# A nanobody against an OmpA-like domain from Commensalibacter

The starting design is a 122-residue nanobody that lies against a helix and nearby loops of an OmpA-like domain-containing protein from Commensalibacter. Structures and outcomes alike are computed, with each effect resting on a predicted interface rather than a measurement.

Target sequence: MRRFLPIIFGSLLLAACSQTTSLTPNNNRTYVIFFPFASSELDDAAMTTINQAVKYAKSFPEKQVYVEGYAAVYGDMSLDEMMASQRTQAVAQQIVTDGVDKVRVHDSAQPPANQADQVAARRVEIEVK

Starting nanobody: QVQLQESGGGSVQPGGSLTLSCAASGYTSGIQLMGWFRQAPGKENEGVAAINGSGSTTTYADSVKGRFTISRDNAKDTVYLRMNSLKPEDTAIYYCASLVPYDEHERPDIYWGQGTQVTVSS

This is the structural model for those sequences.
């Protein structure tokens, strides 16, 4: 005579939720920093945007960080390229300083855009993908 | 208004070194982006190096990376270009430039120095 040992109750009820807890690793983010005319300095708004990009990049350590600068046409192609490089490098350096591994950060400065993009060309784009 | 005076140019053999200086005066506001440009005979003007107002960001043309160093001394309003391992293709007139934004204008003034000759020949 011996009564009862109970069936081990396996709590498998939340296995269906594991799909929704995956941090959608294909969810790319783009951040845009606009610069004042003739400036490559990072203001408070730029620093806030960089902070958001860094937080997202740290949450997804498999993603790469692409920093792309653009030139405006000033009538001197060398000056436009110099400004774009300065802006791009300022942002990329700050991302690394804020704790994203340098090997994950890829920067490029684009050649001067056509005349139609002059205002929009005073920007840096950060893509976490 | 803003005046830029280059110095330190000259003749040197391949592998030699020169340091260019750009003394600035007449600013009405802040310390600005400063750059070095060069123009070789029969070629377009090209950017060589740049340094931002604080000195925290430096950029270089690919052709000079690892050989040239830009720096600034804001107490003296002077920007330097230290040129090492000079090559014949570095022969050019070197110009200092400053970008000075206006408060009320969207287009800054660009100020150029008179240029200083650098000649690298055997």
């Amino acid at each position: 005579m011996r009564r009862f040992l109970p069936i081990i109750f396996g709590s498998l009820l939340l296995a269906a939720c594991s799909q929704t807890t995956s941090l959608t690793p294909n969810n790319n983010r783009t951040y845009v920093i606009f610069f004042p005319f003739a400036s490559s300095e990072l203001d408070d708004a730029a620093m806030t945007t960089i902070n958001q990009a860094v937080k997202y990049a740290k949450s997804f350590p498999e993603k790469q960080v692409y920093v792309e600068g653009y030139a405006a046409v000033y009538g001197d192609m060398s000056l436009d390229e110099m400004m774009a490089s300065q802006r791009t490098q300022a942002v990329a350096q700050q991302i690394v300083t804020d704790g994203v591994d340098k090997v994950r950060v890829h920067d490029s400065a684009q050649p001067p855009a056509n005349q139609a993009d002059q205002v929009a060309a005073r920007r840096v784009e950060i893509e976490v993908k | 208004q803003v005046q830029l005076q280059e110095s330190g140019g000259g003749s040197v053999q391949p592998g030699g070194s020169l340091t260019l200086s750009c003394a600035a005066s007449g600013y009405t506001s802040g310390i600005q982006l400063m750059g070095w440009f060069r123009q070789a005979p029969g070629k377009e003007n090209e950017g060589v190096a740049a340094i931002n107002g604080s000195g925290s960001t430096t950029t270089y043309a690919d052709s000079v990376k690892g050989r040239f160093t830009i720096s600034r001394d804001n107490a003296k309003d002077t920007v330097y270009l230290r040129m090492n391992s000079l090559k014949p293709e570095d022969t050019a007139i070197y110009y200092c430039a400053s970008l000075v934004p206006y408060d009320e204008h969207e287009r800054p003034d660009i100020y150029w120095g008179q240029g200083t000759q650098v000649t690298v020949s055997s």

Numbering is sequential along each chain, without an antibody scheme. The binder's Leu33, framework Phe37 and Ala50 cover the target helix around Leu79, Met82, Met83 and Gln86, while its Thr57 and Thr59 hydrogen-bond to Gln86. CDR3 spans the helix and the target loop bearing Phe37 and Ala38.

Each round edits the best design so far, called the reference, and only improvements are carried forward.

## E106T

Glu106 in CDR3 only grazes the target's Phe37. Were the binder to take on E106T, the predicted result would be essentially no change in binding. Threonine is just as marginal, suggesting that the charge here matters little.

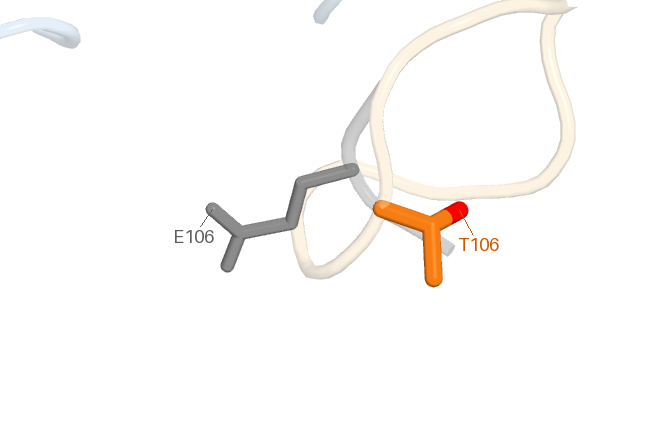
E106T, with the old binder laid onto the new pose, old side chain gray and new orange; target residues, blue in close-ups, are too distant to appear. The close-ups each come from a single predicted structure, whose polar contacts are dashed; only those that persist from model to model count as bonds in the text.

## I110V

Ile110 in CDR3 rests on the target's Leu79. In the I110V variant, predicted recognition of the target is about equal to that of the reference. Valine keeps the contact, so isoleucine's extra carbon appears dispensable.

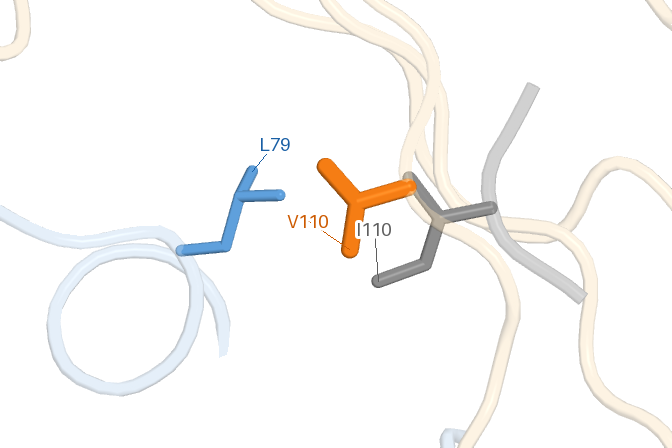
I110V beside the target's Leu79.

## I110Y

The same Ile110, whose only partner is Leu79, now becomes tyrosine. The computed outcome for engagement of the target is an improvement, and I110Y enters the reference.

Tyr110 retains Leu79, adds packing against the target's Tyr74 and Asp76, and hydrogen-bonds to its Asp80. The binder's Ala97 also meets Leu79. A long ring with a polar tip probably suits this site, where a hydrophobic residue is bordered by carboxylates.

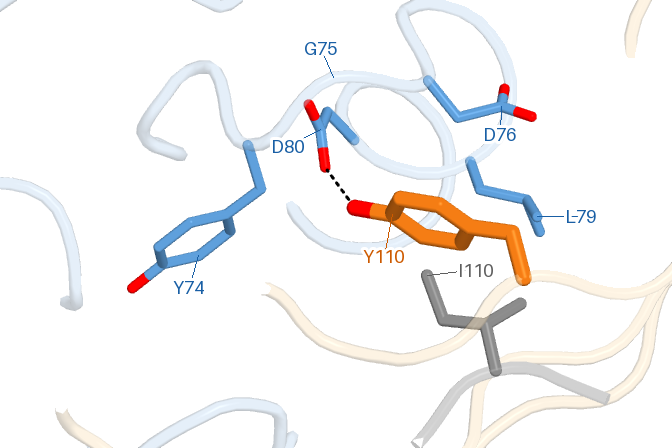
I110Y with the target's Tyr74, Asp76, Leu79 and Asp80.

## P101N

Pro101 in CDR3 now lies against the target's Phe37 and Ala38. Swapped into the reference, P101N is predicted to boost binding, and it is kept.

Asn101 has the same partners, while the binder's Thr57 gains packing on the target's Gln86 and Gln89. The local contacts do not explain the gain, though removing proline's backbone constraint may let CDR3 settle better.

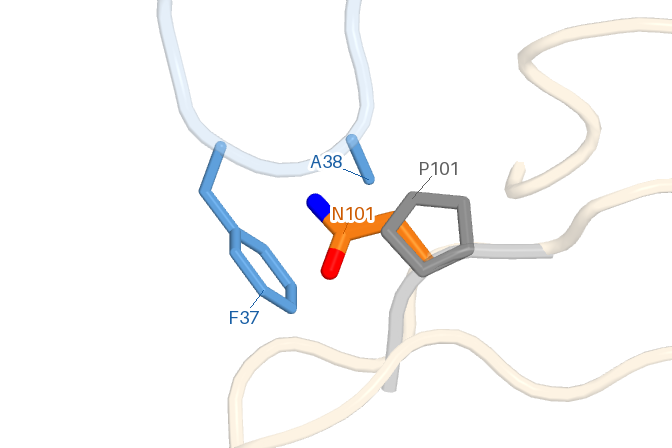
P101N with the target's Phe37 and Ala38.

## R107F

Arg107 in CDR3 hydrogen-bonds to the backbone of the target's Tyr74. If R107F is tested, it should come out behind the reference in predicted binding.

Phenylalanine packs against Tyr74 without that bond, and the binder's Ala50 and Thr57 lose some packing on the helix. The rigid ring may be awkward to accommodate beside this target loop.

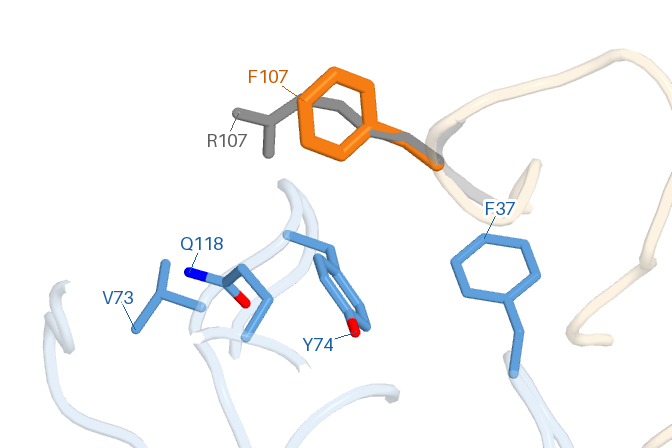
R107F with the target's Phe37, Val73, Tyr74 and Gln118.

## S54G

Ser54 in CDR2 hydrogen-bonds to the target's Glu41 through both backbone and side chain. Judged against the reference, the S54G variant's modelled hold on the target is looser. Only the backbone bond survives. Losing the hydroxyl, perhaps along with some loop rigidity, is a plausible cause.

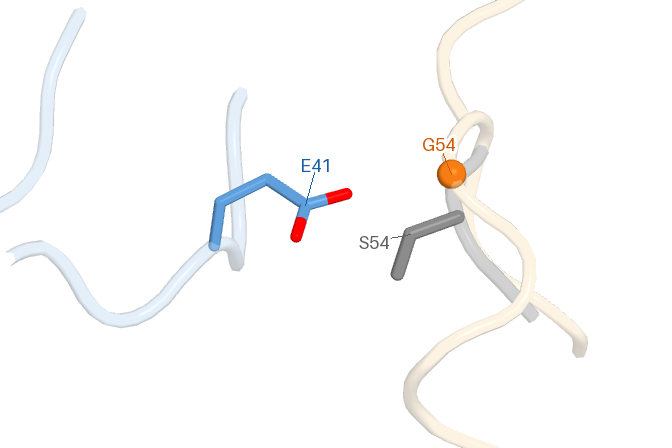
S54G beside the target's Glu41.

## S56Y

Ser56, also in CDR2, just brushes the target's Glu41. Were the binder to take on S56Y, binding would be expected to stay about the same.

Tyrosine reaches a hydrogen bond with the target's Gln94, and the backbone of the binder's Gly53 bonds to Glu41. Such peripheral bonds may do little more than replace bonds to water.

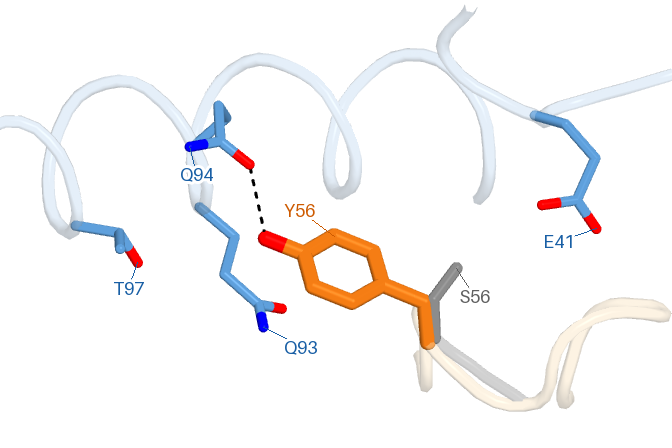
S56Y with the target's Glu41, Gln93, Gln94 and Thr97.

## L99I

Leu99 in CDR3 touches the target's Ala38 and Met83. In the L99I variant, predicted recognition is improved over the reference, and the edit is carried forward.

Ile99 gives up Ala38 and nestles against Leu79, Met82 and Met83, while the binder's Tyr110 adds packing on Asp80. Branching closer to the backbone seems to direct the same hydrophobic bulk toward the helix's nonpolar face.

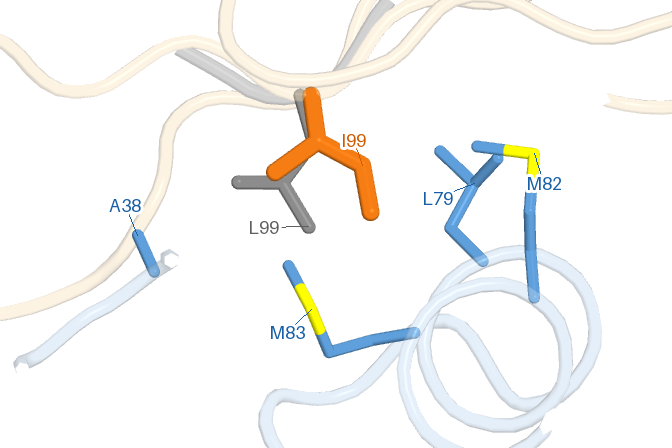
L99I with the target's Ala38, Leu79, Met82 and Met83.

## Q32N

Gln32 in CDR1 leans on the target's Ala38. The computed outcome of Q32N for engagement is no real change. The shorter amide finds no lasting partner, which implies that this contact contributes little.

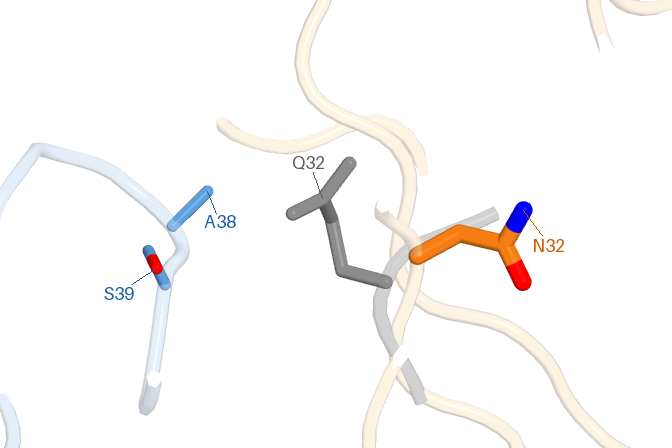
Q32N near the target's Ala38 and Ser39.

## Y110I

Tyr110 contacts the target's Tyr74, Asp76, Leu79 and Asp80, with a hydrogen bond to the last. Swapped into the reference, the reversion Y110I is predicted to impair binding severely.

Isoleucine holds only Leu79. The binder's Ala97 also loses Leu79, and its Ile99 loses both methionines, so tyrosine appears to support its neighbors' packing as well as its own.

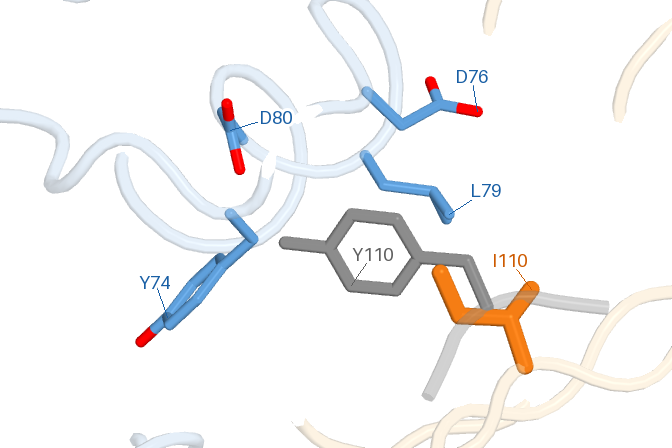
Y110I with the target's Tyr74, Asp76, Leu79 and Asp80.

## R107T

In the current reference, Arg107 packs against the target's Tyr74. If R107T is tested, its predicted binding should come out roughly level with the reference.

Threonine preserves that packing, so neither arginine's length nor its charge seems necessary. The earlier phenylalanine loss may therefore reflect the ring itself, although the reference has changed since then.

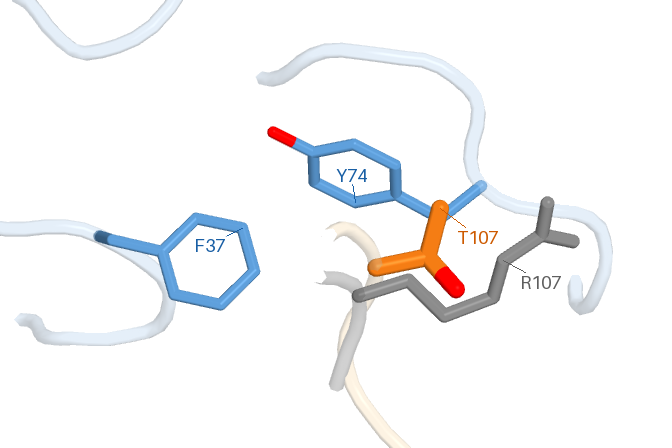
R107T with the target's Phe37 and Tyr74.

## T59Y

Thr59 in CDR2 hydrogen-bonds to the target's Gln86 and packs against Gln86 and Gln89. Judged against the reference, the T59Y variant's predicted hold is far looser.

The whole binder shifts. Tyr59 bonds to the target's Ala38–Ser40 loop and lies on Met82, Met83 and Gln86, while the binder's Leu33 leaves Met82 and Gln86. The ring probably cannot fit where threonine sat, and its new contacts do not make up for the displacement.

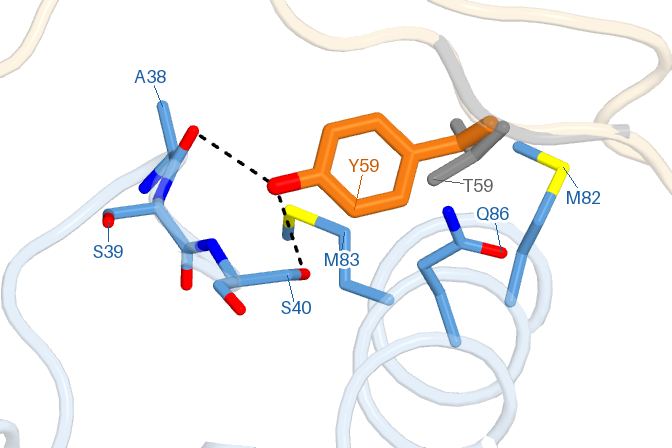
T59Y, with the old binder laid onto the new pose, among the target's Ala38, Ser39, Ser40, Met82, Met83 and Gln86.

## S54D

Ser54 now makes only glancing contact with the target's Glu41. Were the binder to take on S54D, the predicted result would be a loss of binding. Aspartate has no steady partner, and the binder's Pro108 loses the target's Phe37. Repulsion from Glu41 may contribute.

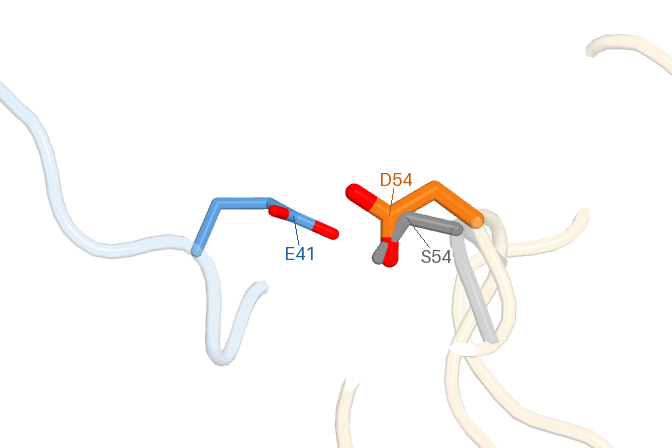
S54D near the target's Glu41.

## Y110P

Tyr110, bridging the target's Tyr74, Asp76, Leu79 and Asp80, is changed to proline. In the Y110P variant, computed recognition is far poorer than in the reference.

Only Leu79 remains in reach, and the binder's Ala97 and Ile99 lose the same contacts as with isoleucine. The shared pattern points to the missing tyrosine more than to anything peculiar to proline.

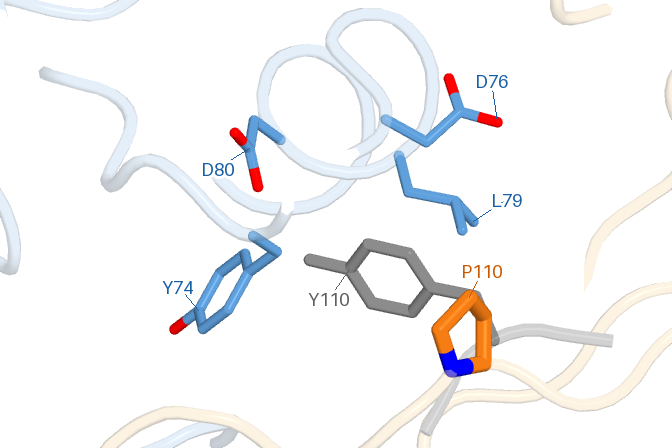
Y110P with the target's Tyr74, Asp76, Leu79 and Asp80.

## S54L

Ser54, at the fringe of the target's Glu41, becomes leucine. The modelled outcome for engagement is a loss.

Leucine packs on Glu41, but the hydrogen bond from the binder's Asn52 to that residue disappears. With glycine, aspartate and leucine all behind, a small, neutral, polar side chain seems best suited here.

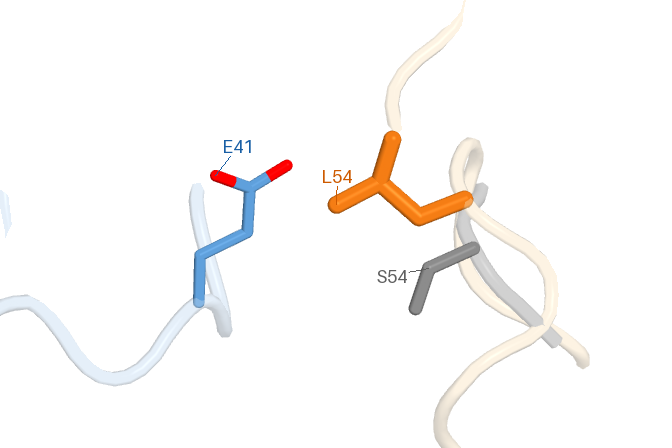
S54L beside the target's Glu41.

## G35Q

Gly35 in CDR1 lies just within reach of the target's Met82. Swapped into the reference, G35Q is predicted to impair binding greatly. No reliable pose emerges, so new contacts cannot be assigned. Glutamine may crowd the space that the helix needs.

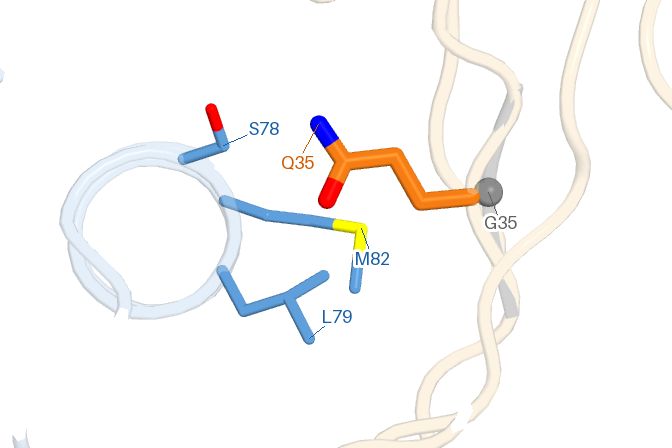
G35Q laid onto the earlier design's pose, with the target's Ser78, Leu79 and Met82.

## The resulting design

The best design overall carries L99I/P101N/I110Y. Its predicted binding is far better than that of the start, and its interface is modelled with confidence.

Final nanobody: QVQLQESGGGSVQPGGSLTLSCAASGYTSGIQLMGWFRQAPGKENEGVAAINGSGSTTTYADSVKGRFTISRDNAKDTVYLRMNSLKPEDTAIYYCASIVNYDEHERPDYYWGQGTQVTVSS

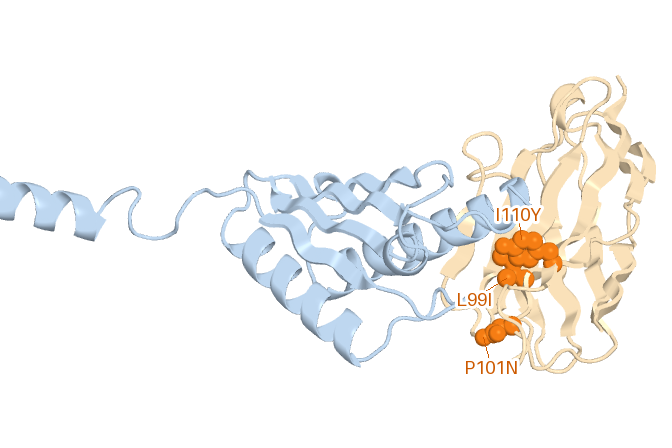
The final complex, with the target pale blue, the binder pale orange and the side chains that differ from the start as orange spheres.

## What this target wants

The predictions favor hydrophobic cover for the target's Leu79, Met82 and Met83. The binder's Ile99 provides it better than leucine, alongside Leu33, Phe37 and Ala97, which were not varied. The clearest preference is for tyrosine at binder position 110, combining packing on Leu79 and Tyr74 with a hydrogen bond to Asp80.

Around this core, the models favor a compact Thr59 bonding to the target's Gln86, a small polar Ser54 near its Glu41, and Asn101 over proline against its Phe37 and Ala38. Binder positions 32, 56 and 106 tolerate the edits tried, and position 107 accepts threonine.

The predictions argue most strongly against enlarging the binder's Gly35 or Thr59, or replacing Tyr110 with a short nonpolar residue. They also disfavor phenylalanine at 107 and glycine, aspartate or leucine at 54.